# Reading a designed interface on an archaeal core-binding domain, change by change

The target is a core-binding (CB) domain-containing protein from Archaea. Domains of this kind are best known from tyrosine recombinases, where they help grip DNA. The binder is a 90-residue minibinder built mainly from three helices.

Target sequence: MQERIDIHKSNIEIRKQSITKWNVPECEKIALIKFLQDLELGKVNKGKKISEIRRIKYIDSLKIPLKFFNKSSEELELKDIERFEIALCSGEIQSCKNKQYAHNTKVDIRRALKIYLRWRIGKEKAEKLTDWLDTRDITKTPDYLKEQQVVSPQNL

Starting binder: DDDEVIDEYYDLKDELYDAASLYGRLLEDEDDDEEVDDAYSIWLYGKELDEYDDWDDMDLKEKVKKAKKIIKKLKKLLAKLIKKIKKRKQ

Co-folded model of the target and the binder:
């Protein structure tokens, strides 16, 4: 029997309240709240209702690009996405270590952005902006897994 | 020595983020919603330490005292994640 990891739960209502204070356009804050509602109802993930924890993770993951763009997603151009990617990879956008985010965290942010934009501005426009972003998993076994020396099957 | 504690704190958080992200993504494809929530709760715990605590306002002594307590928790969480990742890859 596999034990679940017991950890203190985050509160989505506190996270949603924090969105109102972001320095982004009001229309984008309203859109993000609607996105969270649609996630909960299953309208984003083909009927699957998304848990509270996963919705909170979307908030935290989307905070980074949405605050960086600081404009309505309807106004985004490829240059905006390119500038975000450069900032994400250069360390201009930083983790707590005053360094860039780790690869799998960057993948999480990019995946969240791709999903959100598909919902926000439609599939065709979202794919033109974001399909070039790297959403592949790590290409080599992380140090904490090296005992098995298994080549990642996701490196294509 | 105090700098070593702070460095260990940052290193463990980076490893925790990476492990939690990897584990959560492995499970999303397999519809194990409870385990996905557990993995992402750990990820969110790390984010709360970075973005919602007053860490940057603390002096070095305060940071070291807090870091020593948090390091114990981070090691425990990371060991649990590693054990679950290894078990799943078998």
């Amino acid at each position: 029997m596999q034990e679940r990891i017991d950890i203190h739960k985050s509160n989505i209502e506190i996270r949603k309240q924090s969105i109102t204070k972001w320095n982004v356009p009001e229309c984008e804050k309203i859109a993000l709240i609607k996105f969270l509602q649609d996630l909960e109802l299953g309208k984003v993930n083909k009927g699957k209702k998304i848990s509270e924890i996963r919705r909170i993770k979307y908030i935290d993951s989307l905070k980074i690009p949405l605050k960086f763009f600081n404009k309505s997603s309807e106004e985004l151009e490829l240059k905006d996405i390119e500038r975000f990617e450069i900032a994400l990879c250069s360390g201009e956008i930083q983790s707590c270590k005053n360094k860039q985010y780790a690869h799998n965290t960057k993948v999480d942010i990019r995946r969240a952005l791709k999903i959100y934009l598909r919902w926000r501005i439609g599939k065709e426009k979202a794919e033109k902006l974001t399909d070039w972003l790297d959403t592949r998993d790590i290409t080599k076994t992380p140090d904490y897994l090296k005992e098995q020396q298994v080549v990642s099957p996701q490196n294509l | 020595d105090d700098d070593e504690v702070i460095d260990e704190y940052y290193d463990l958080k980076d490893e925790l983020y990476d492990a939690a992200s990897l584990y959560g993504r492995l499970l999303e494809d397999e519809d194990d919603d409870e385990e996905v929530d557990d993995a992402y709760s750990i990820w969110l715990y790390g984010k709360e330490l970075d973005e919602y605590d007053d860490w940057d306002d603390m002096d070095l002594k305060e940071k070291v005292k807090k870091a020593k307590k948090i390091i114990k928790k981070l090691k425990k969480l990371l060991a649990k994640l590693i054990k679950k990742i290894k078990k799943r890859k078998q």

Everything here, structures and binding effects alike, is computed; nothing has been measured.

The site on the target combines helical residues, including Arg54, Lys57, Asp60, Asn104, Asp108, Arg111 and Tyr144, with loops around Ile5–His8, Ser95–Ala102 and Asp137–Pro142. It is rich in positive charge, with greasy patches at Ile7 and Ile53. In the starting model, binder helix 1 runs along Asn104, Asp108 and Tyr144, helix 2 covers Arg54, Lys57 and Asp60, and helix 3 touches Tyr144 and Leu145.

Each variant below is built on the current lead, and its changes are kept only if it is predicted to do better.

## 1. p.Leu44Ile/Tyr45Ala/Glu48Arg

The interface with the target after p.Leu44Ile/Tyr45Ala/Glu48Arg is predicted to be plausibly less stable, so the starting design stays the current lead. In that design, helix 2 residue Leu44 packs against target Ile56, Lys57 and Asp60, the loop residue Tyr45 grazes Ile7, and Glu48 bonds with Ser10 and Arg15. The variant's own pose is too uncertain to read contacts from. One plausible problem is that Arg48 brings positive charge towards target Arg15, but the three changes can't be separated.

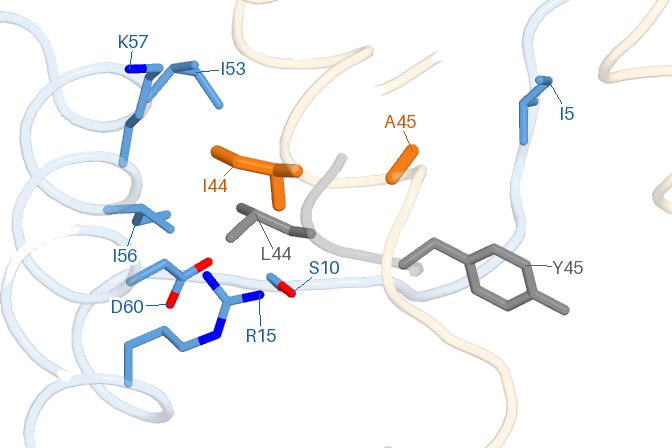
Close-up of p.Leu44Ile/Tyr45Ala, with the old side chains in gray, the new ones in orange and target residues, including Ile7's neighbor Ile5, Ile56, Lys57 and Asp60, in blue. The close-ups each come from a single predicted structure, whose polar contacts are dashed; the discussion ignores those that don't recur across predictions.

## 2. p.Asp14Met/Lys89Arg

p.Asp14Met/Lys89Arg was evaluated for its effect on binding to the target, and the predicted call is favorable; both changes carry forward. On helix 1, Asp14 only grazes target Ser95, while Met14 also reaches Lys99, Gln100 and Ala102, all lightly. On helix 3, Arg89 adds a light touch on Ile138 to the one on Leu145. Nearby, binder Asp7 gains a salt bridge with Lys99. Met14's longer, uncharged side chain may simply cover more of the loop.

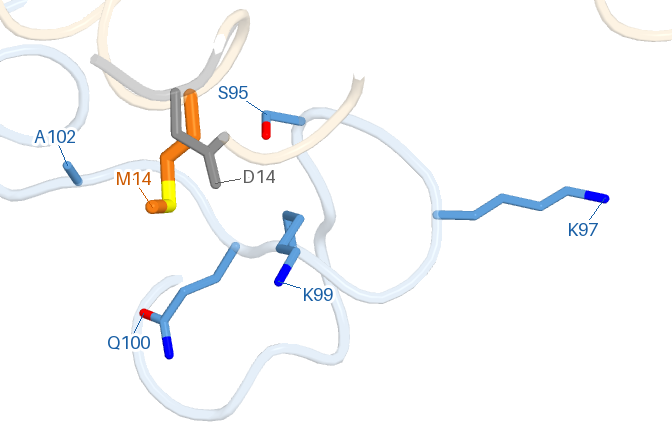
Close-up of p.Asp14Met beside target residues Ser95, Lys99, Gln100 and Ala102.

## 3. p.Met14His/Glu15Trp

Introducing p.Met14His/Glu15Trp into the binder is predicted to keep its affinity for the target about the same, and the current lead stays. His14 hydrogen-bonds to the backbone of target Gln100 and packs on Ala102. Next to it, Trp15 gives up Glu15's packing on Tyr144 for a slight touch on Pro142. The Asp7–Lys99 salt bridge also goes. Polar gains and losses may roughly cancel.

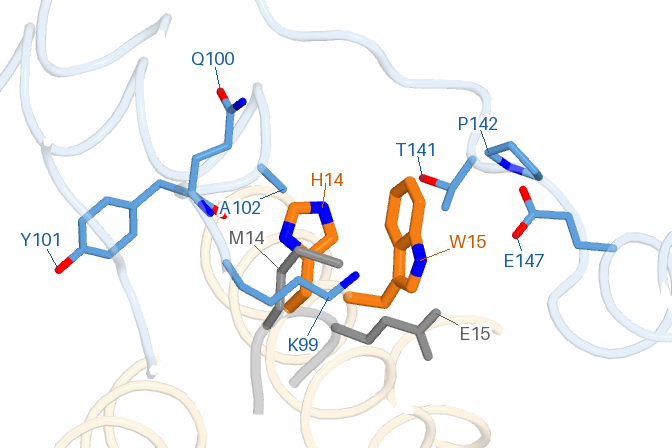
Close-up of p.Met14His/Glu15Trp with target residues Gln100, Ala102 and Pro142.

## 4. p.Asp50Glu/Lys73Ile

Change: p.Asp50Glu/Lys73Ile. Predicted effect on the binder's hold on the target: looser. The current lead is unchanged. In the loop after helix 2, Glu50 packs on target Cys96, which Asp50 only brushed. On helix 3, Ile73 loses Lys73's light touch on Ile7. Further off, Asp7 loses its salt bridge with Lys99, and Tyr17 its packing on Ser95 and backbone hydrogen bond to Thr105. Those losses may outweigh the small gain at Cys96.

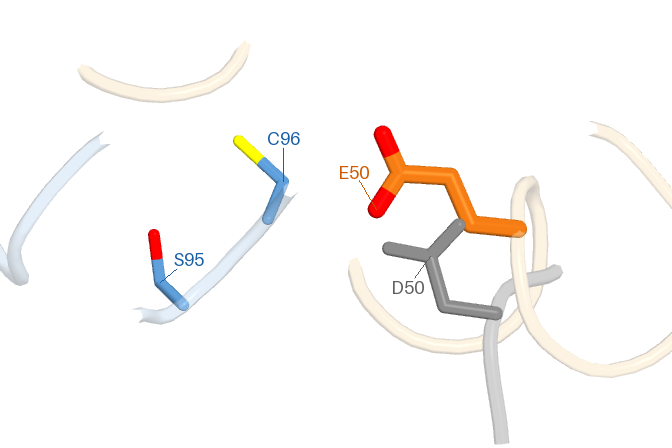
Close-up of p.Asp50Glu near target residues Ser95 and Cys96.

## 5. p.Lys13Arg/Lys75Arg/Leu77Tyr

Status of p.Lys13Arg/Lys75Arg/Leu77Tyr: predicted affinity retained from the running best, with no change of lead. Arg13 on helix 1 packs on target Cys96 just as Lys13 does, and position 75 on helix 3 has no steady contact either way. Tyr77 packs on Ile7 where Leu77 merely grazed it and Ile5. Two of the three changes preserve positive charge, which may be why so little moves.

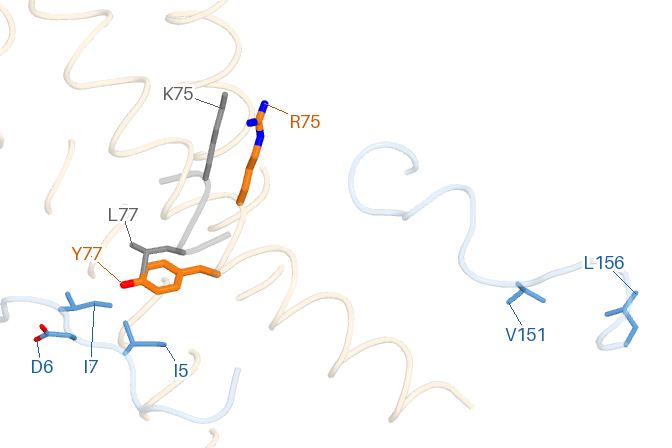
Close-up of p.Leu77Tyr/Lys75Arg with target residues Ile5 and Ile7.

## 6. p.Tyr17Gln/Asp38Phe

The p.Tyr17Gln/Asp38Phe form of the binder is predicted to grip the target more tightly, and it becomes the current lead. On helix 1, Tyr17 packs on target Ser95 and bonds to Thr105 through its backbone; Gln17 touches Ser95, Tyr101 and Thr105 only lightly. On helix 2, Phe38 gives up Asp38's salt bridge with Arg4 for a light touch on Ile5. Met14 now packs on Ala102. The contacts at the two changed positions look weaker, so they don't explain the gain.

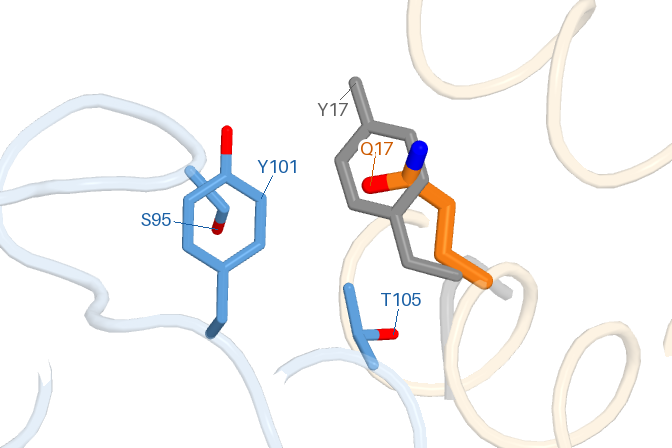
Close-up of p.Tyr17Gln with target residues Ser95, Tyr101 and Thr105.

## 7. p.Val36Thr/Tyr40Asp/Tyr45Phe

The interface with the target after p.Val36Thr/Tyr40Asp/Tyr45Phe is predicted to be plausibly more stable, and all three changes are kept. On helix 2, Thr36 only brushes target Arg54, on which Val36 packed. Asp40 replaces Tyr40's packing on Arg54 and Lys57 with salt bridges to both. Phe45 now packs on Ile7, which Tyr45 barely met. Negative charge between two basic residues is a likely contributor, though the changes came together.

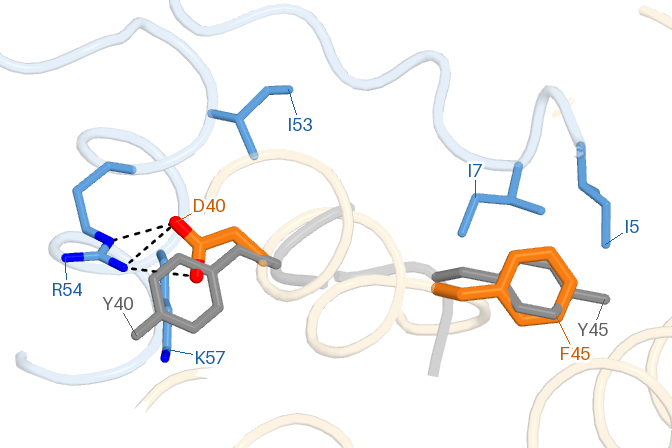
Close-up of p.Tyr40Asp/Tyr45Phe with target residues Ile7, Arg54 and Lys57.

## 8. p.Asp7Lys/Tyr10Leu/Leu22Trp

p.Asp7Lys/Tyr10Leu/Leu22Trp was evaluated for its effect on binding to the target, and the predicted call is unfavorable; the current lead stands. All three sit on helix 1. Lys7 loses Asp7's salt bridge with target Lys99, and Leu10 keeps Tyr10's packing on Cys96 but not on Lys97 and Lys99. Trp22 holds on to Asn104 and Pro142, swapping Ile138 for Thr141 and Leu145. A likely cost is placing a positive side chain where the target is already positive.

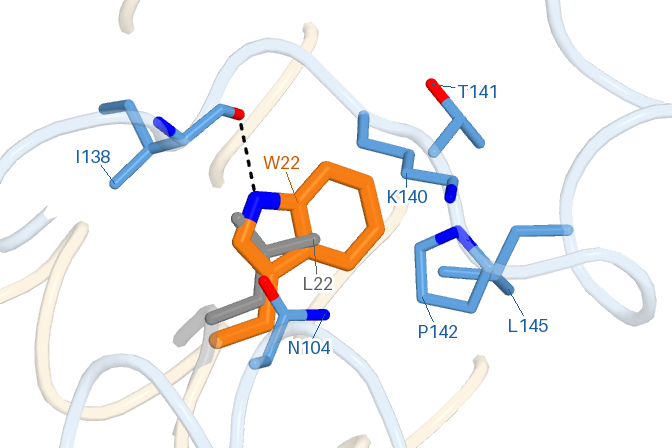
Close-up of p.Leu22Trp with target residues Asn104, Ile138, Thr141, Pro142 and Leu145.

## 9. p.Arg25Gln/Glu48Asn

Introducing p.Arg25Gln/Glu48Asn into the binder is predicted to lower its affinity for the target, leaving the current lead in place. Arg25, on helix 1, hydrogen-bonds to Asn104, forms a salt bridge with Asp108 and packs on Val107, Arg111 and Ile138. Gln25 keeps much of this, but its bond to Asp108 is no longer charged. Asn48 adds a faint touch on Arg15. Losing the salt bridge may matter, though this pair can't prove it.

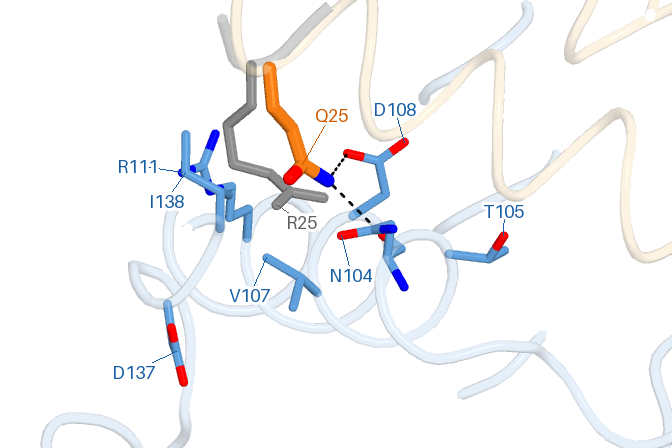
Close-up of p.Arg25Gln with target residues Asn104, Val107, Asp108 and Arg111.

## 10. p.Arg25Gln/Trp43Phe

Change: p.Arg25Gln/Trp43Phe. Predicted effect on the binder's hold on the target: looser. The lead is not replaced. Gln25 again swaps the salt bridge with target Asp108 for a hydrogen bond, this time also losing Ile138. On helix 2, Trp43 packs on Lys57, Asp60, Ser61 and Thr105; Phe43 keeps only Lys57 and Thr105. The smaller ring probably covers less, but the whole pose also shifts, which blurs the cause.

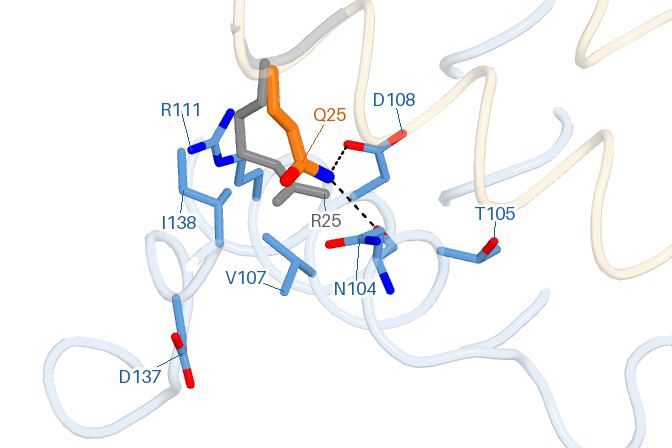
Close-up of p.Arg25Gln, from the variant that also carries p.Trp43Phe, with target residues Asn104, Asp108, Arg111 and Ile138.

## 11. p.Ser41Thr/Arg88Ala

Status of p.Ser41Thr/Arg88Ala: predicted affinity diminished versus the running best, which remains the lead. Ser41 on helix 2 packs on target Ile7, whereas Thr41 only skims Ile7 and Ile53. Position 88 on helix 3 has no steady contact before or after. Binder Glu35 loses its salt bridge with Arg4, and Phe38 its packing there. The bulkier Thr41 may fit less snugly beside Ile7.

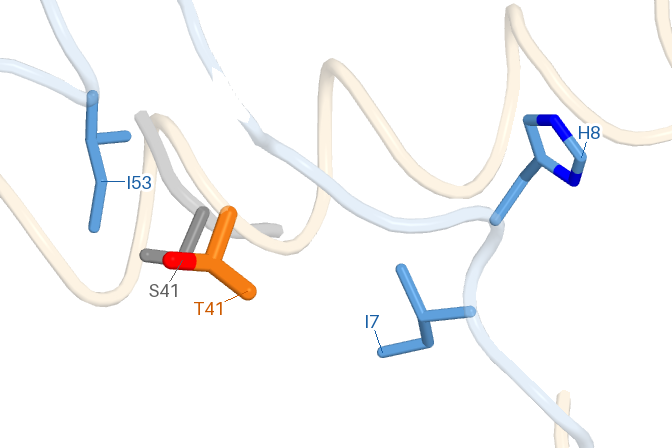
Close-up of p.Ser41Thr with target residues Ile7, His8 and Ile53.

## 12. p.Ser21Asp/Phe38Glu/Lys75Asp

The p.Ser21Asp/Phe38Glu/Lys75Asp form of the binder is predicted to grip the target less tightly, and none of it is carried forward. On helix 1, Ser21 hydrogen-bonds to target Asp108. Asp21 gains a salt bridge with Lys57 but sits near Asp108 with the same charge, a probable source of strain. On helix 2, Glu38 barely meets Arg4, on which Phe38 packs. On helix 3, Asp75 loses Lys75's packing on Tyr144.

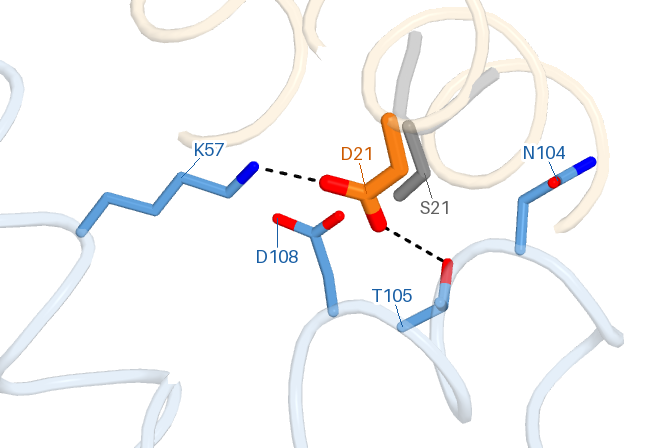
Close-up of p.Ser21Asp with target residues Lys57, Asn104, Thr105 and Asp108.

## 13. p.Asp3Lys/Arg25Gln

The interface with the target after p.Asp3Lys/Arg25Gln is predicted to be plausibly about as stable as before; the current lead stays. Position 3, on helix 1, has no steady contact in either form. Gln25 once more trades the salt bridge with target Asp108 for a hydrogen bond while still bonding to the backbone of Asn104. Those retained bonds may soften the loss, so p.Arg25Gln need not be costly in every setting.

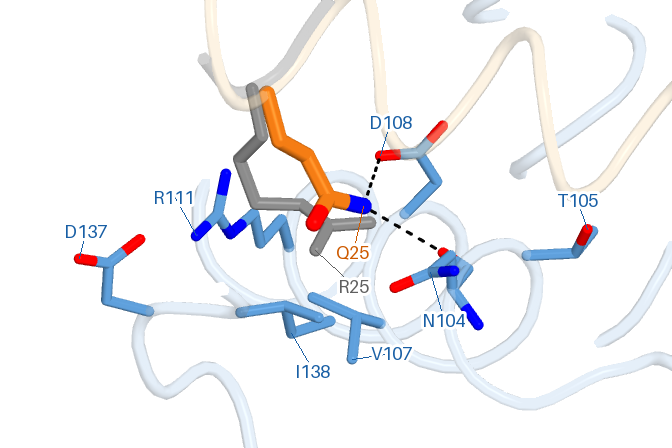
Close-up of p.Arg25Gln, from the variant that also carries p.Asp3Lys, with target residues Asn104, Val107, Asp108 and Arg111.

## 14. p.Phe45Val/Lys86Tyr

p.Phe45Val/Lys86Tyr was evaluated for its effect on binding to the target, and the predicted call is unfavorable; the lead holds. Val45 still packs on target Ile7, with a smaller side chain than Phe45. On helix 3, Tyr86 exchanges Lys86's hydrogen bond to Thr141 for packing on Leu156. The pose shifts, and contacts with Arg4 from Glu35 and Phe38 disappear, so the local swaps alone don't settle the reason.

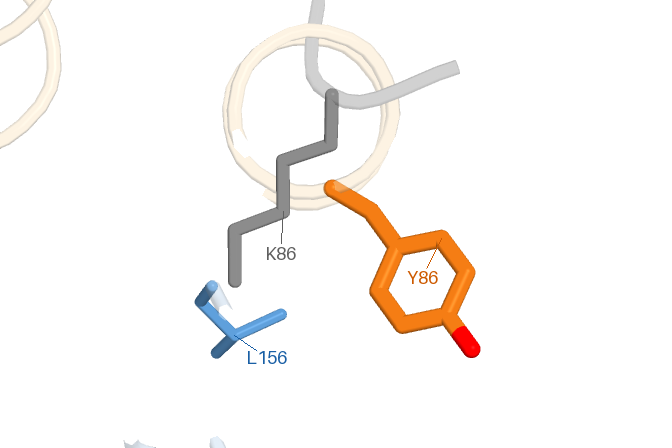
Close-up of p.Lys86Tyr near target residue Leu156, with the old binder laid onto the new pose.

## 15. p.Gln17Tyr/Arg25Asn

Introducing p.Gln17Tyr/Arg25Asn into the binder is predicted to lower its affinity for the target by a large margin, and the current lead stays. Tyr17 only grazes target Ser95 and Thr105, where Gln17 packs on Thr105. Asn25 hydrogen-bonds to Asp108, Arg111 and Asp137 but loses Arg25's contacts with Asn104, Val107 and Ile138. Asn is shorter and uncharged, which may account for part of the drop; the pose shifts as well.

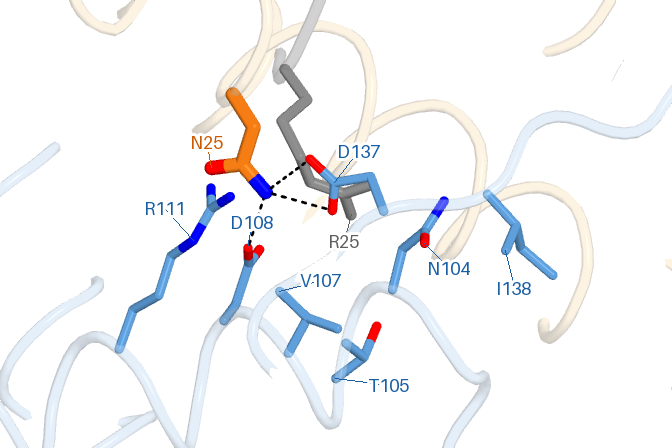
Close-up of p.Arg25Asn with target residues Asn104, Asp108, Arg111 and Asp137.

## 16. p.Gln17Asn/Glu35Asp/Leu81Asp

Change: p.Gln17Asn/Glu35Asp/Leu81Asp. Predicted effect on the binder's hold on the target: much looser. The lead is unchanged. Asn17 barely meets target Thr105, while Asp35, on helix 2, keeps Glu35's salt bridge with Arg4. On helix 3, Asp81 loses Leu81's light touch on Arg4. These are modest differences, and they don't explain so large a drop.

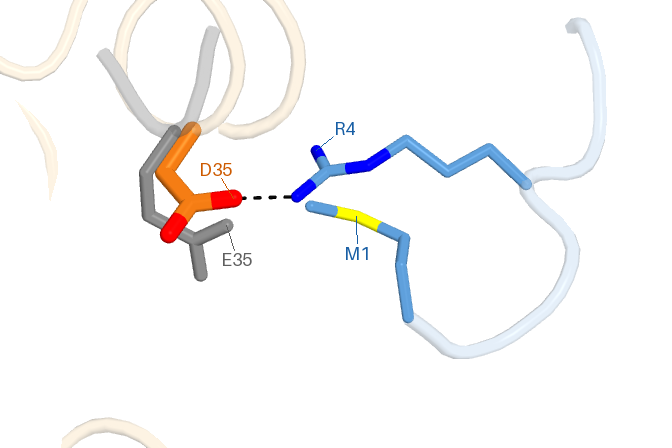
Close-up of p.Glu35Asp with target residues Met1 and Arg4.

## 17. p.Leu22Phe/Phe38Asp

Status of p.Leu22Phe/Phe38Asp: predicted affinity far below the running best, which is retained. Phe22 keeps Leu22's packing on target Asn104, Ile138 and Pro142 and adds Leu145. Asp38 has no steady contact, so Phe38's packing on Arg4 is gone. Binder Asp18 also loses its hydrogen bonds to Thr105 and its packing on Tyr144. The larger Phe22 may disturb its neighbors, but the pair leaves that open.

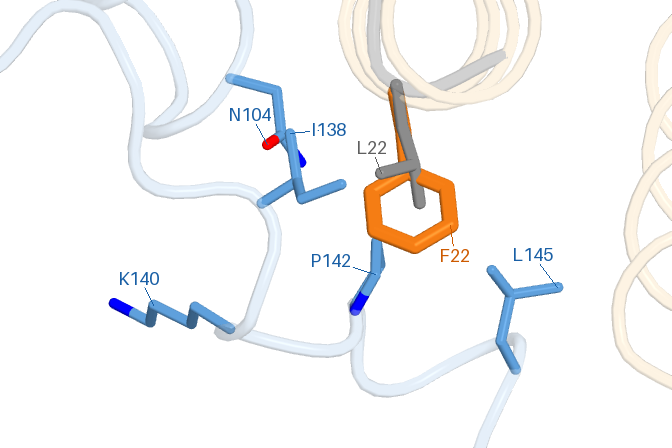
Close-up of p.Leu22Phe with target residues Asn104, Ile138, Pro142 and Leu145.

## The final design

The best design is the lead set by p.Val36Thr/Tyr40Asp/Tyr45Phe, which also carries p.Asp14Met/Lys89Arg and p.Tyr17Gln/Asp38Phe. It is predicted to bind far better than the starting design.

Final binder: DDDEVIDEYYDLKMELQDAASLYGRLLEDEDDDEETDFADSIWLFGKELDEYDDWDDMDLKEKVKKAKKIIKKLKKLLAKLIKKIKKRRQ

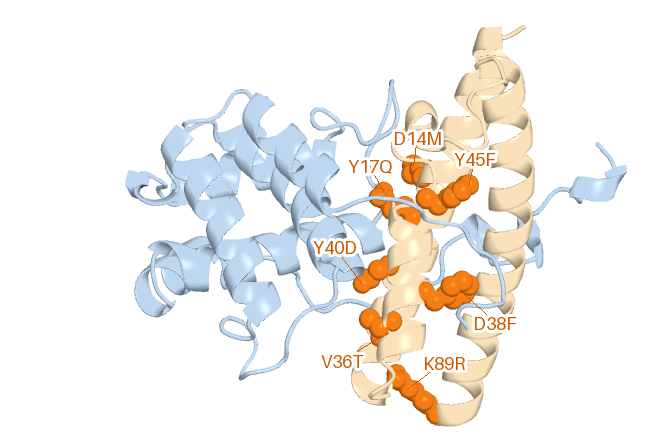
The whole final complex, with the target in pale blue, the binder in pale orange and the side chains that differ from the start as orange spheres.

## What this target wants from a binder

The predictions favor a binder that answers the target's positive charge with acids. Asp40 between Arg54 and Lys57 is the clearest example, supported by Asp7 at Lys99, Glu35 at Arg4 and Glu28 at Arg111. A basic residue at position 7 is best avoided.

Around Asn104 and Asp108, helix 1 does well with Asp18, the small polar Ser21 and the long, basic Arg25. Gln25 ranges from neutral to worse depending on its partners, and Asn25 appears only in a much weaker variant. Gln is the favored residue at 17, since variants with Tyr or Asn there fall well behind, though always alongside other changes.

Greasy contacts need the right size. Leu22, Trp43 and Leu44 are the safest choices at their positions, and every replacement tried came in a weaker variant. Phe45 suits Ile7 and Phe38 suits Arg4; acids at 38 do worse in each comparison, again never alone. At 14, Met or His looks preferable to Asp.

Lastly, more contacts don't guarantee a better prediction: several weaker variants gained some. Testing these changes singly would show which ones matter.